# Designing a minibinder against a Sporomusa response regulator

The target is a response regulator from Sporomusa: MRFLIVDDDIGFRRTISYIIEKYHLGVVVGNYGDGLEAETGIRKLRPDIVVVDLLLPGQSGIELTKKISSINNKISYIMISACSNKSIITEAMLSGIDYYLQKPINVLDFNSVIKKIAERKKAGPKRTGTLCHKLKTICRL

Our starting binder is: MTEEEREEMGRAHPILFRELMENFRDSGLLEQFSEEDLAEVRRQFSRQKGPIFREAMRERRRQ

All structures and binding effects here come from predicted complexes and their interface scores, with nothing measured.

## Round 1: Asp37 to Glu

We begin in the binder's second helix with Asp37 to Glu, which is predicted to bind more tightly. The starting design cannot be placed reliably, whereas Glu37 forms a salt bridge with target Lys86, perhaps thanks to its longer reach. This becomes the current lead.

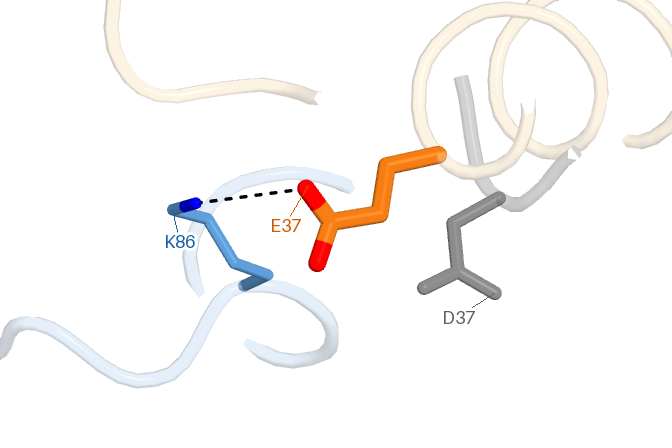
Asp37 to Glu, with the old side chain gray, the new one orange and target Lys86 blue. Each close-up shows one of several predicted models, with close polar atoms joined by dashes; the text goes by what most predictions agree on, which may be fewer bonds.

## Round 2: Phe53 to Met

Further along that helix, Phe53 to Met scores above the current lead and is kept. The ring lay against target Leu135, while methionine only grazes target Cys139. Binder Gln44 now meets target Thr90, so the benefit may be indirect.

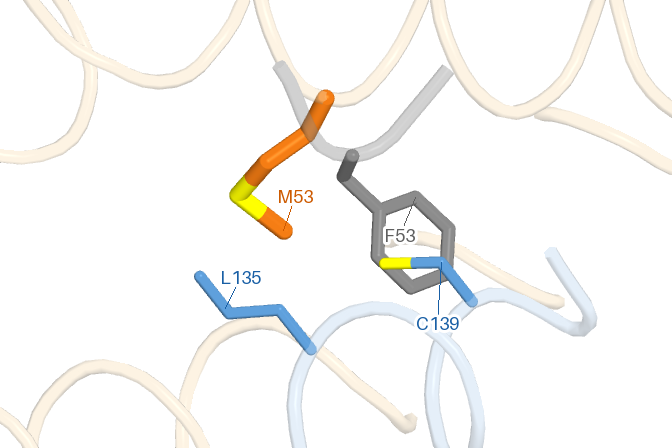
Phe53 to Met beside target Leu135 and Cys139.

## Round 3: Asn23 to Arg, Gln48 to Val

With Asn23 to Arg in the first helix and Gln48 to Val in the second, predicted binding weakens. Asn23 hydrogen-bonded to target Arg120. Arginine pairs with target Asp98, but sits near the target's Arg120 and Lys134, which probably repel it. Position 48 still touches target Leu94, though the binder shifts.

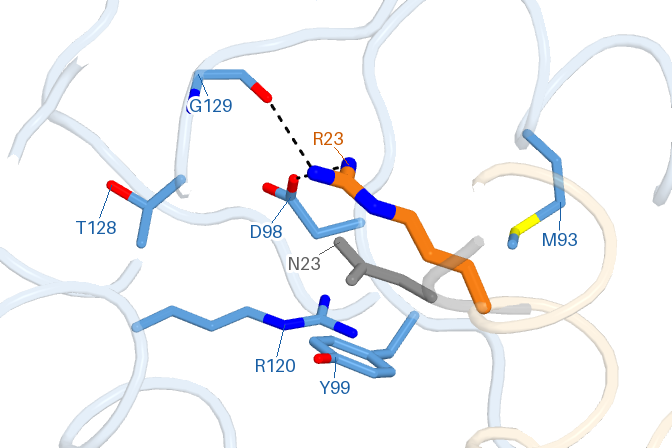
Asn23 to Arg among target Asp98, Tyr99 and Arg120.

## Round 4: Phe24 to Ile, Gln48 to Tyr

Phe24 to Ile, in the first helix, together with Gln48 to Tyr scores below the current lead. Phenylalanine covered the target's Met93, Ile97, Asp98 and Tyr99; isoleucine reaches only Met93, and the binder moves. Tyr48 retains target Leu94, so I suspect the lost ring, without being able to separate the two.

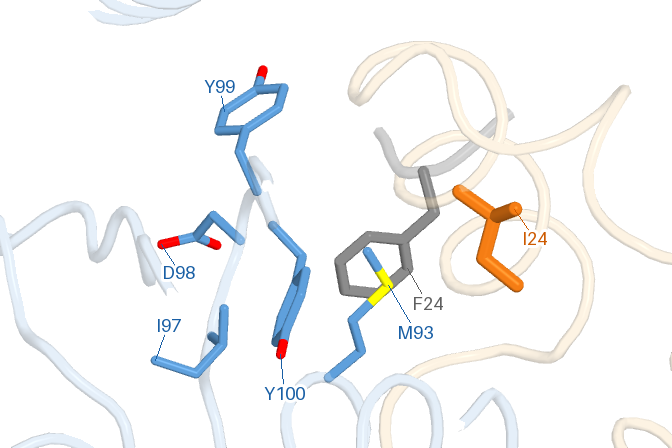
Phe24 to Ile near target Met93, Ile97, Asp98 and Tyr99.

## Round 5: Lys49 to Phe, Ile52 to Leu

Next come Lys49 to Phe and Ile52 to Leu in the second helix. The pair is predicted to bind more tightly, and both stay. Lysine's hydrogen bond to the backbone of target Leu94 gives way to a ring against target Leu135. Position 52, previously without a stable partner, now nestles against target Leu131 and Leu135. Together they probably bury more of this hydrophobic patch.

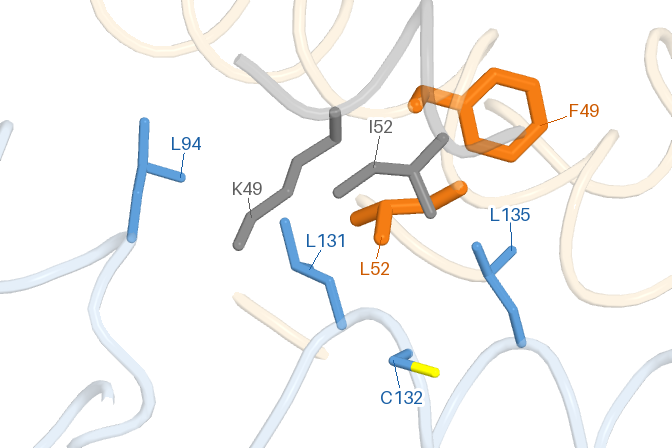
Lys49 to Phe and Ile52 to Leu facing target Leu94, Leu131, Cys132 and Leu135.

## Round 6: Pro14 to Ala, Arg42 to Leu

Pro14 to Ala and Arg42 to Leu, one in each helix, together score above the current lead and carry forward. Neither position holds a target contact, before or after. Removing proline may steady the first helix, where Ala12 gains target Ile138 and Leu20 gains target Met93 and Leu94. Other contacts disappear, however, so the cause is uncertain.

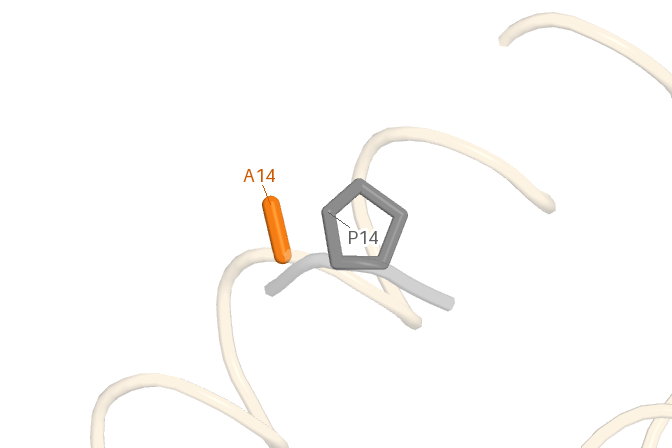
Pro14 to Ala, with no target residue near enough to draw.

## Round 7: Asn23 to Arg, Leu52 to Tyr

Combining Asn23 to Arg with Leu52 to Tyr gives weaker predicted binding. Arginine again reaches target Asp98 at the price of positively charged neighbors. Tyrosine hydrogen-bonds to the backbone of target Cys132 but loses leucine's contact with target Leu131. Either replacement could be responsible.

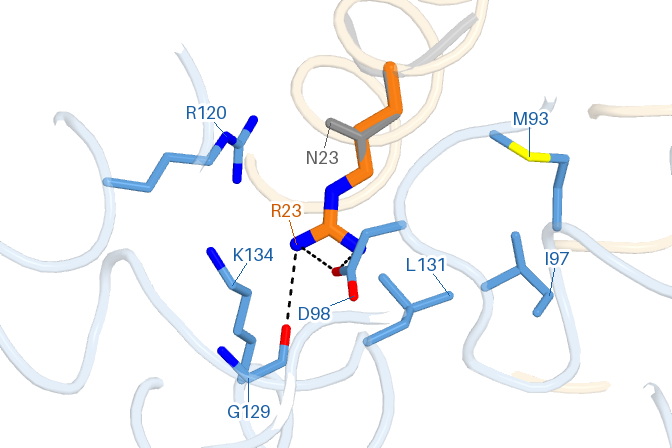
Asn23 to Arg beside target Asp98, Arg120 and Lys134.

## Round 8: Glu19 to Leu, Gln32 to Met

A design with Glu19 to Leu in the first helix and Gln32 to Met in the loop scores below the current lead. Leucine touches target Arg127 without glutamate's salt bridge. Methionine keeps a backbone hydrogen bond to target Lys86 but drops the bond to target Gln102. A new bridge from binder Glu22 to target Arg127 apparently cannot compensate.

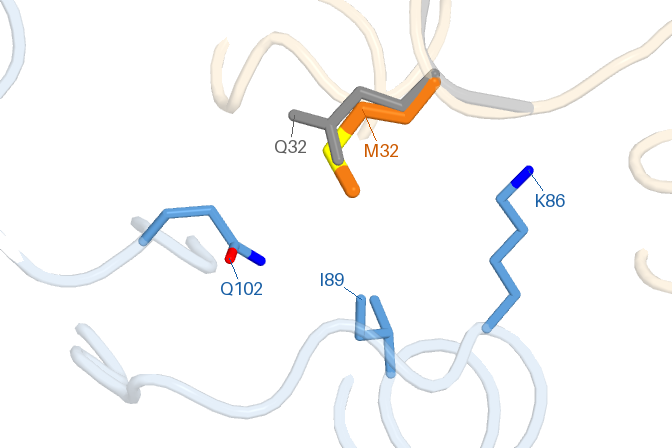
Gln32 to Met near target Lys86, Ile89 and Gln102.

## Round 9: Ser27 to Lys, Phe49 to Leu

Ser27 to Lys, in the first helix, plus Phe49 to Leu is predicted to bind far more weakly. Serine hydrogen-bonded to the backbone of target Tyr100, and phenylalanine covered target Leu135; now the binder has no reliable placement. Lysine may be too large for serine's spot, though losing the ring could matter too.

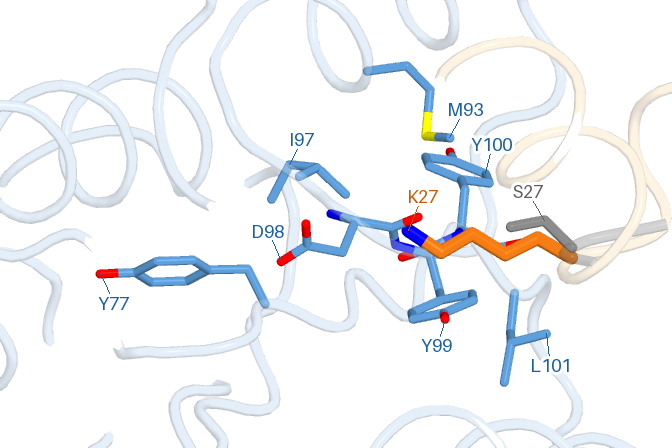
Ser27 to Lys, overlaid on the earlier pose, near target Asp98, Tyr99 and Tyr100.

## Round 10: Gln48 to Val

Alone, Gln48 to Val scores about level with the current lead, which we retain. Glutamine skimmed target Leu94 and Leu131, and valine settles against the latter. This position seems peripheral.

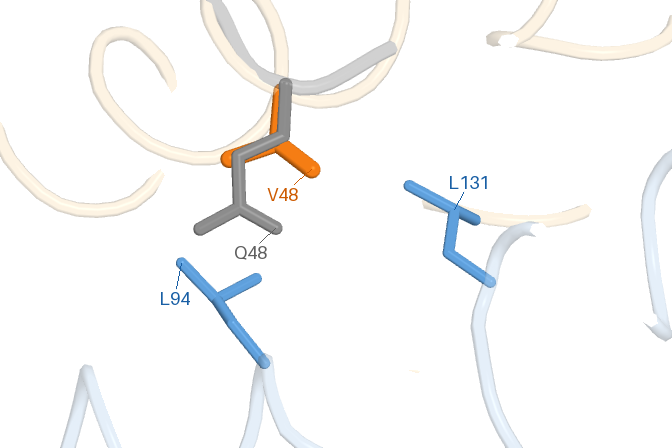
Gln48 to Val beside target Leu94 and Leu131.

## Round 11: Glu19 to Pro

Glu19 to Pro is predicted to bind more weakly. The salt bridge to target Arg127 disappears, as it did with leucine, which suggests the charge is useful. Proline may also distort the first helix, where Ala12 and Leu20 lose packing.

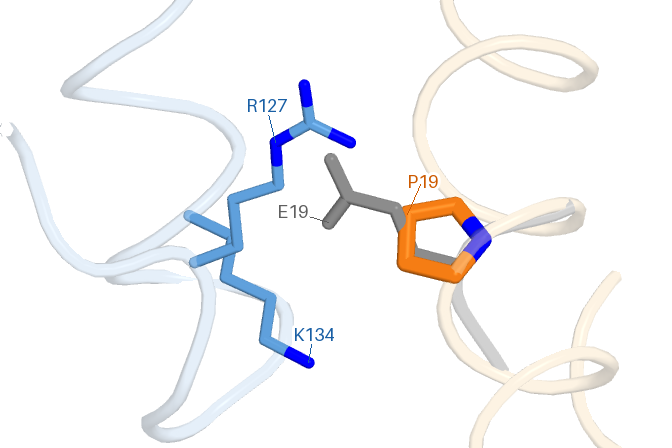
Glu19 to Pro near target Arg127 and Lys134.

## Round 12: Ser27 to Ala, Glu37 to Val

Ser27 to Ala with Glu37 to Val falls far below the current lead, and the binder's position becomes uncertain. Alanine lacks the hydroxyl to bond with the backbone of target Tyr100, and valine lacks the charge to pair with target Lys86. Either interaction may be an anchor.

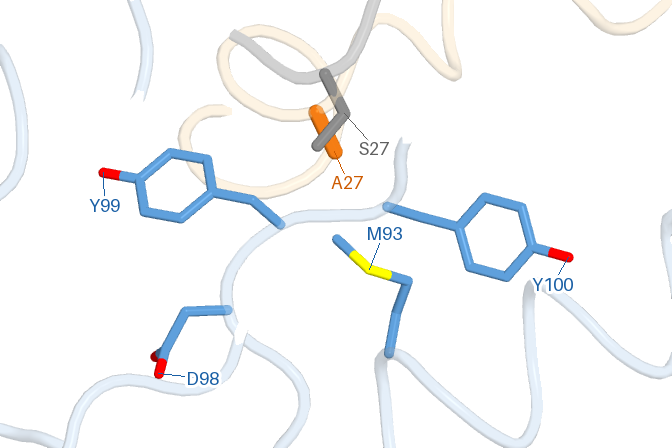
Ser27 to Ala, overlaid on the earlier pose, beside target Tyr99 and Tyr100.

## Round 13: Phe49 to His

With Phe49 to His, predicted binding is much weaker. Histidine still lies against target Leu135, although binder Met53 loses its hold there. A more polar ring probably suits this greasy surface poorly, but the contacts hardly explain so large a drop.

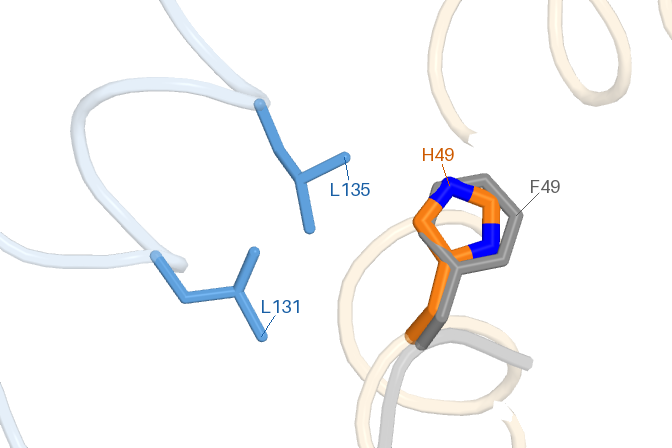
Phe49 to His facing target Leu131 and Leu135.

## Round 14: Leu16 to Arg

In the first helix, Leu16 to Arg scores far below the current lead. Leucine was tucked against target Lys134, Leu135 and Ile138. Arginine instead meets target Asp98, with the binder docked differently, presumably because the original site cannot bury a charge.

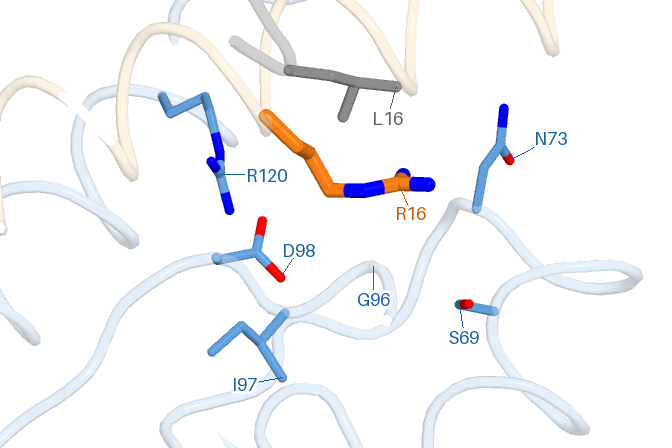
Leu16 to Arg, with the old binder overlaid on the new pose, near target Asp98 and Arg120.

## Round 15: Arg60 to Met, Gln63 to Tyr

At the binder's C-terminal end, Arg60 to Met and Gln63 to Tyr weaken predicted binding. Arginine leaned on target Leu141, which glutamine also brushed. Methionine moves to target Cys139, and tyrosine finds no lasting partner, so uncovering that leucine may be the cost.

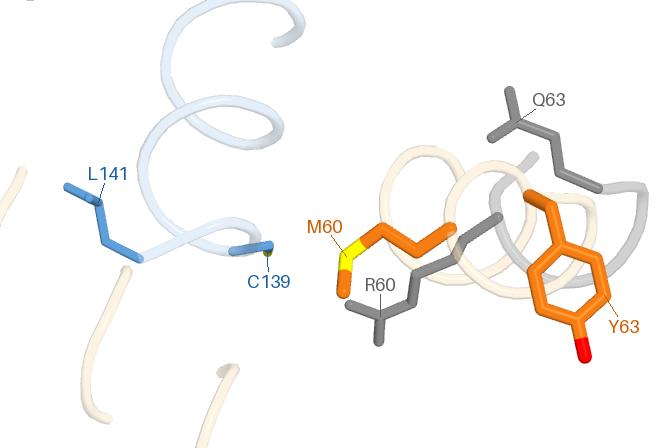
Arg60 to Met and Gln63 to Tyr near target Cys139 and Leu141.

## Round 16: Gln48 to Val, Met53 to Leu

Gln48 to Val with Met53 to Leu leaves predicted binding essentially unchanged, and neither is adopted. Valine just reaches target Leu94, while leucine keeps target Leu135 and releases target Cys139. Gains elsewhere, including a bridge from binder Glu19 to target Lys134, seem to balance the losses.

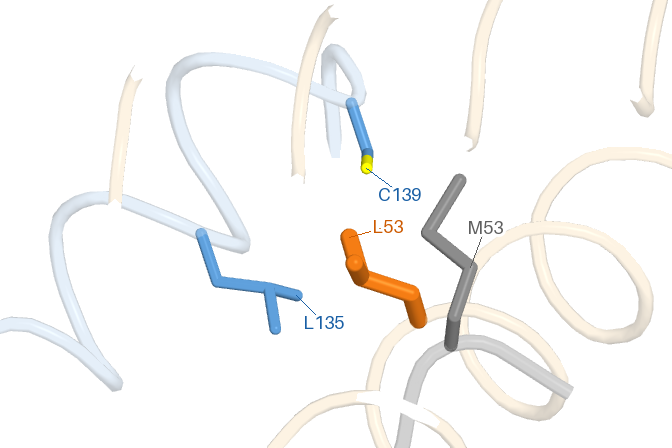
Met53 to Leu beside target Leu135 and Cys139.

## Round 17: Ile15 to Leu

Ile15 to Leu, in the first helix, roughly ties with the current lead and is set aside. Its contact with target Ile138 loosens, while binder Ala56 picks up target Cys139. The exact branching here appears to matter little.

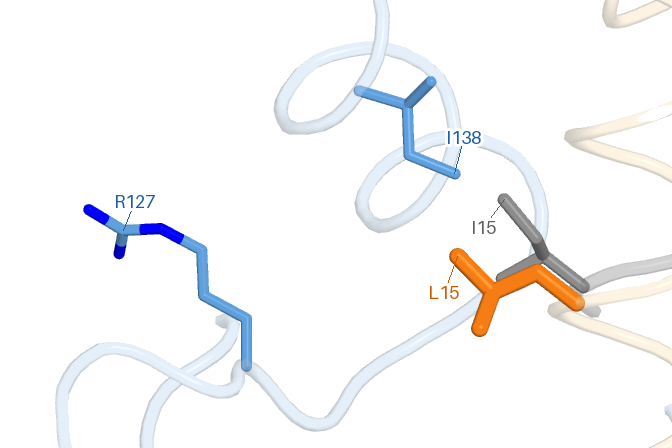
Ile15 to Leu near target Arg127 and Ile138.

## What this target wants from a binder

The best design comes from round 6 and scores far above the start. It carries Pro14 to Ala, Asp37 to Glu, Arg42 to Leu, Lys49 to Phe, Ile52 to Leu and Phe53 to Met.

Its sequence is: MTEEEREEMGRAHAILFRELMENFRDSGLLEQFSEEELAEVLRQFSRQFGPLMREAMRERRRQ

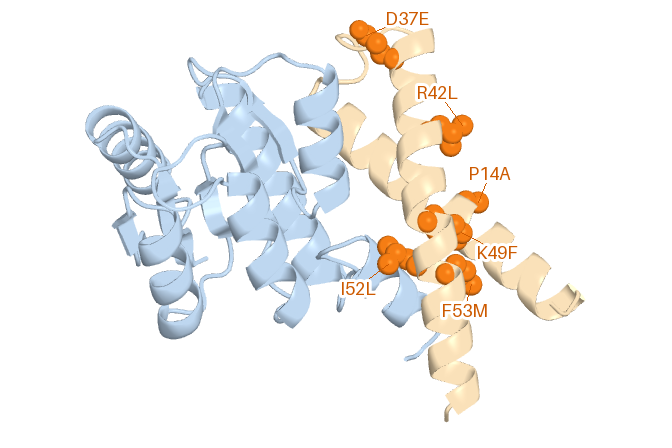
The final complex, with the target pale blue, the binder pale orange and the replaced side chains as orange spheres.

The predictions favor hydrophobic cover for the target helix spanning Leu131 to Cys139, supplied by binder Leu16, Phe49, Leu52 and a methionine or leucine at 53. Binder Leu20, Phe24, Leu29 and Phe45 cover the patch around target Met93 and Leu94.

They also favor matched polar partners: binder glutamates at 19 and 37 for target Arg127 and Lys86, a neutral Asn23 by target Asp98 and Arg120, and a small Ser27 for the backbone of target Tyr100. The evidence at 23 and 27 comes only from paired replacements. Binder Asp26, never varied, bridges target Lys116 and Arg120.

Binder positions 15 and 48 appear to allow modest changes. The models argue against positive charge at binder positions 16, 23 and 27, histidine at 49, proline at 19, and trading the salt bridges for nonpolar side chains.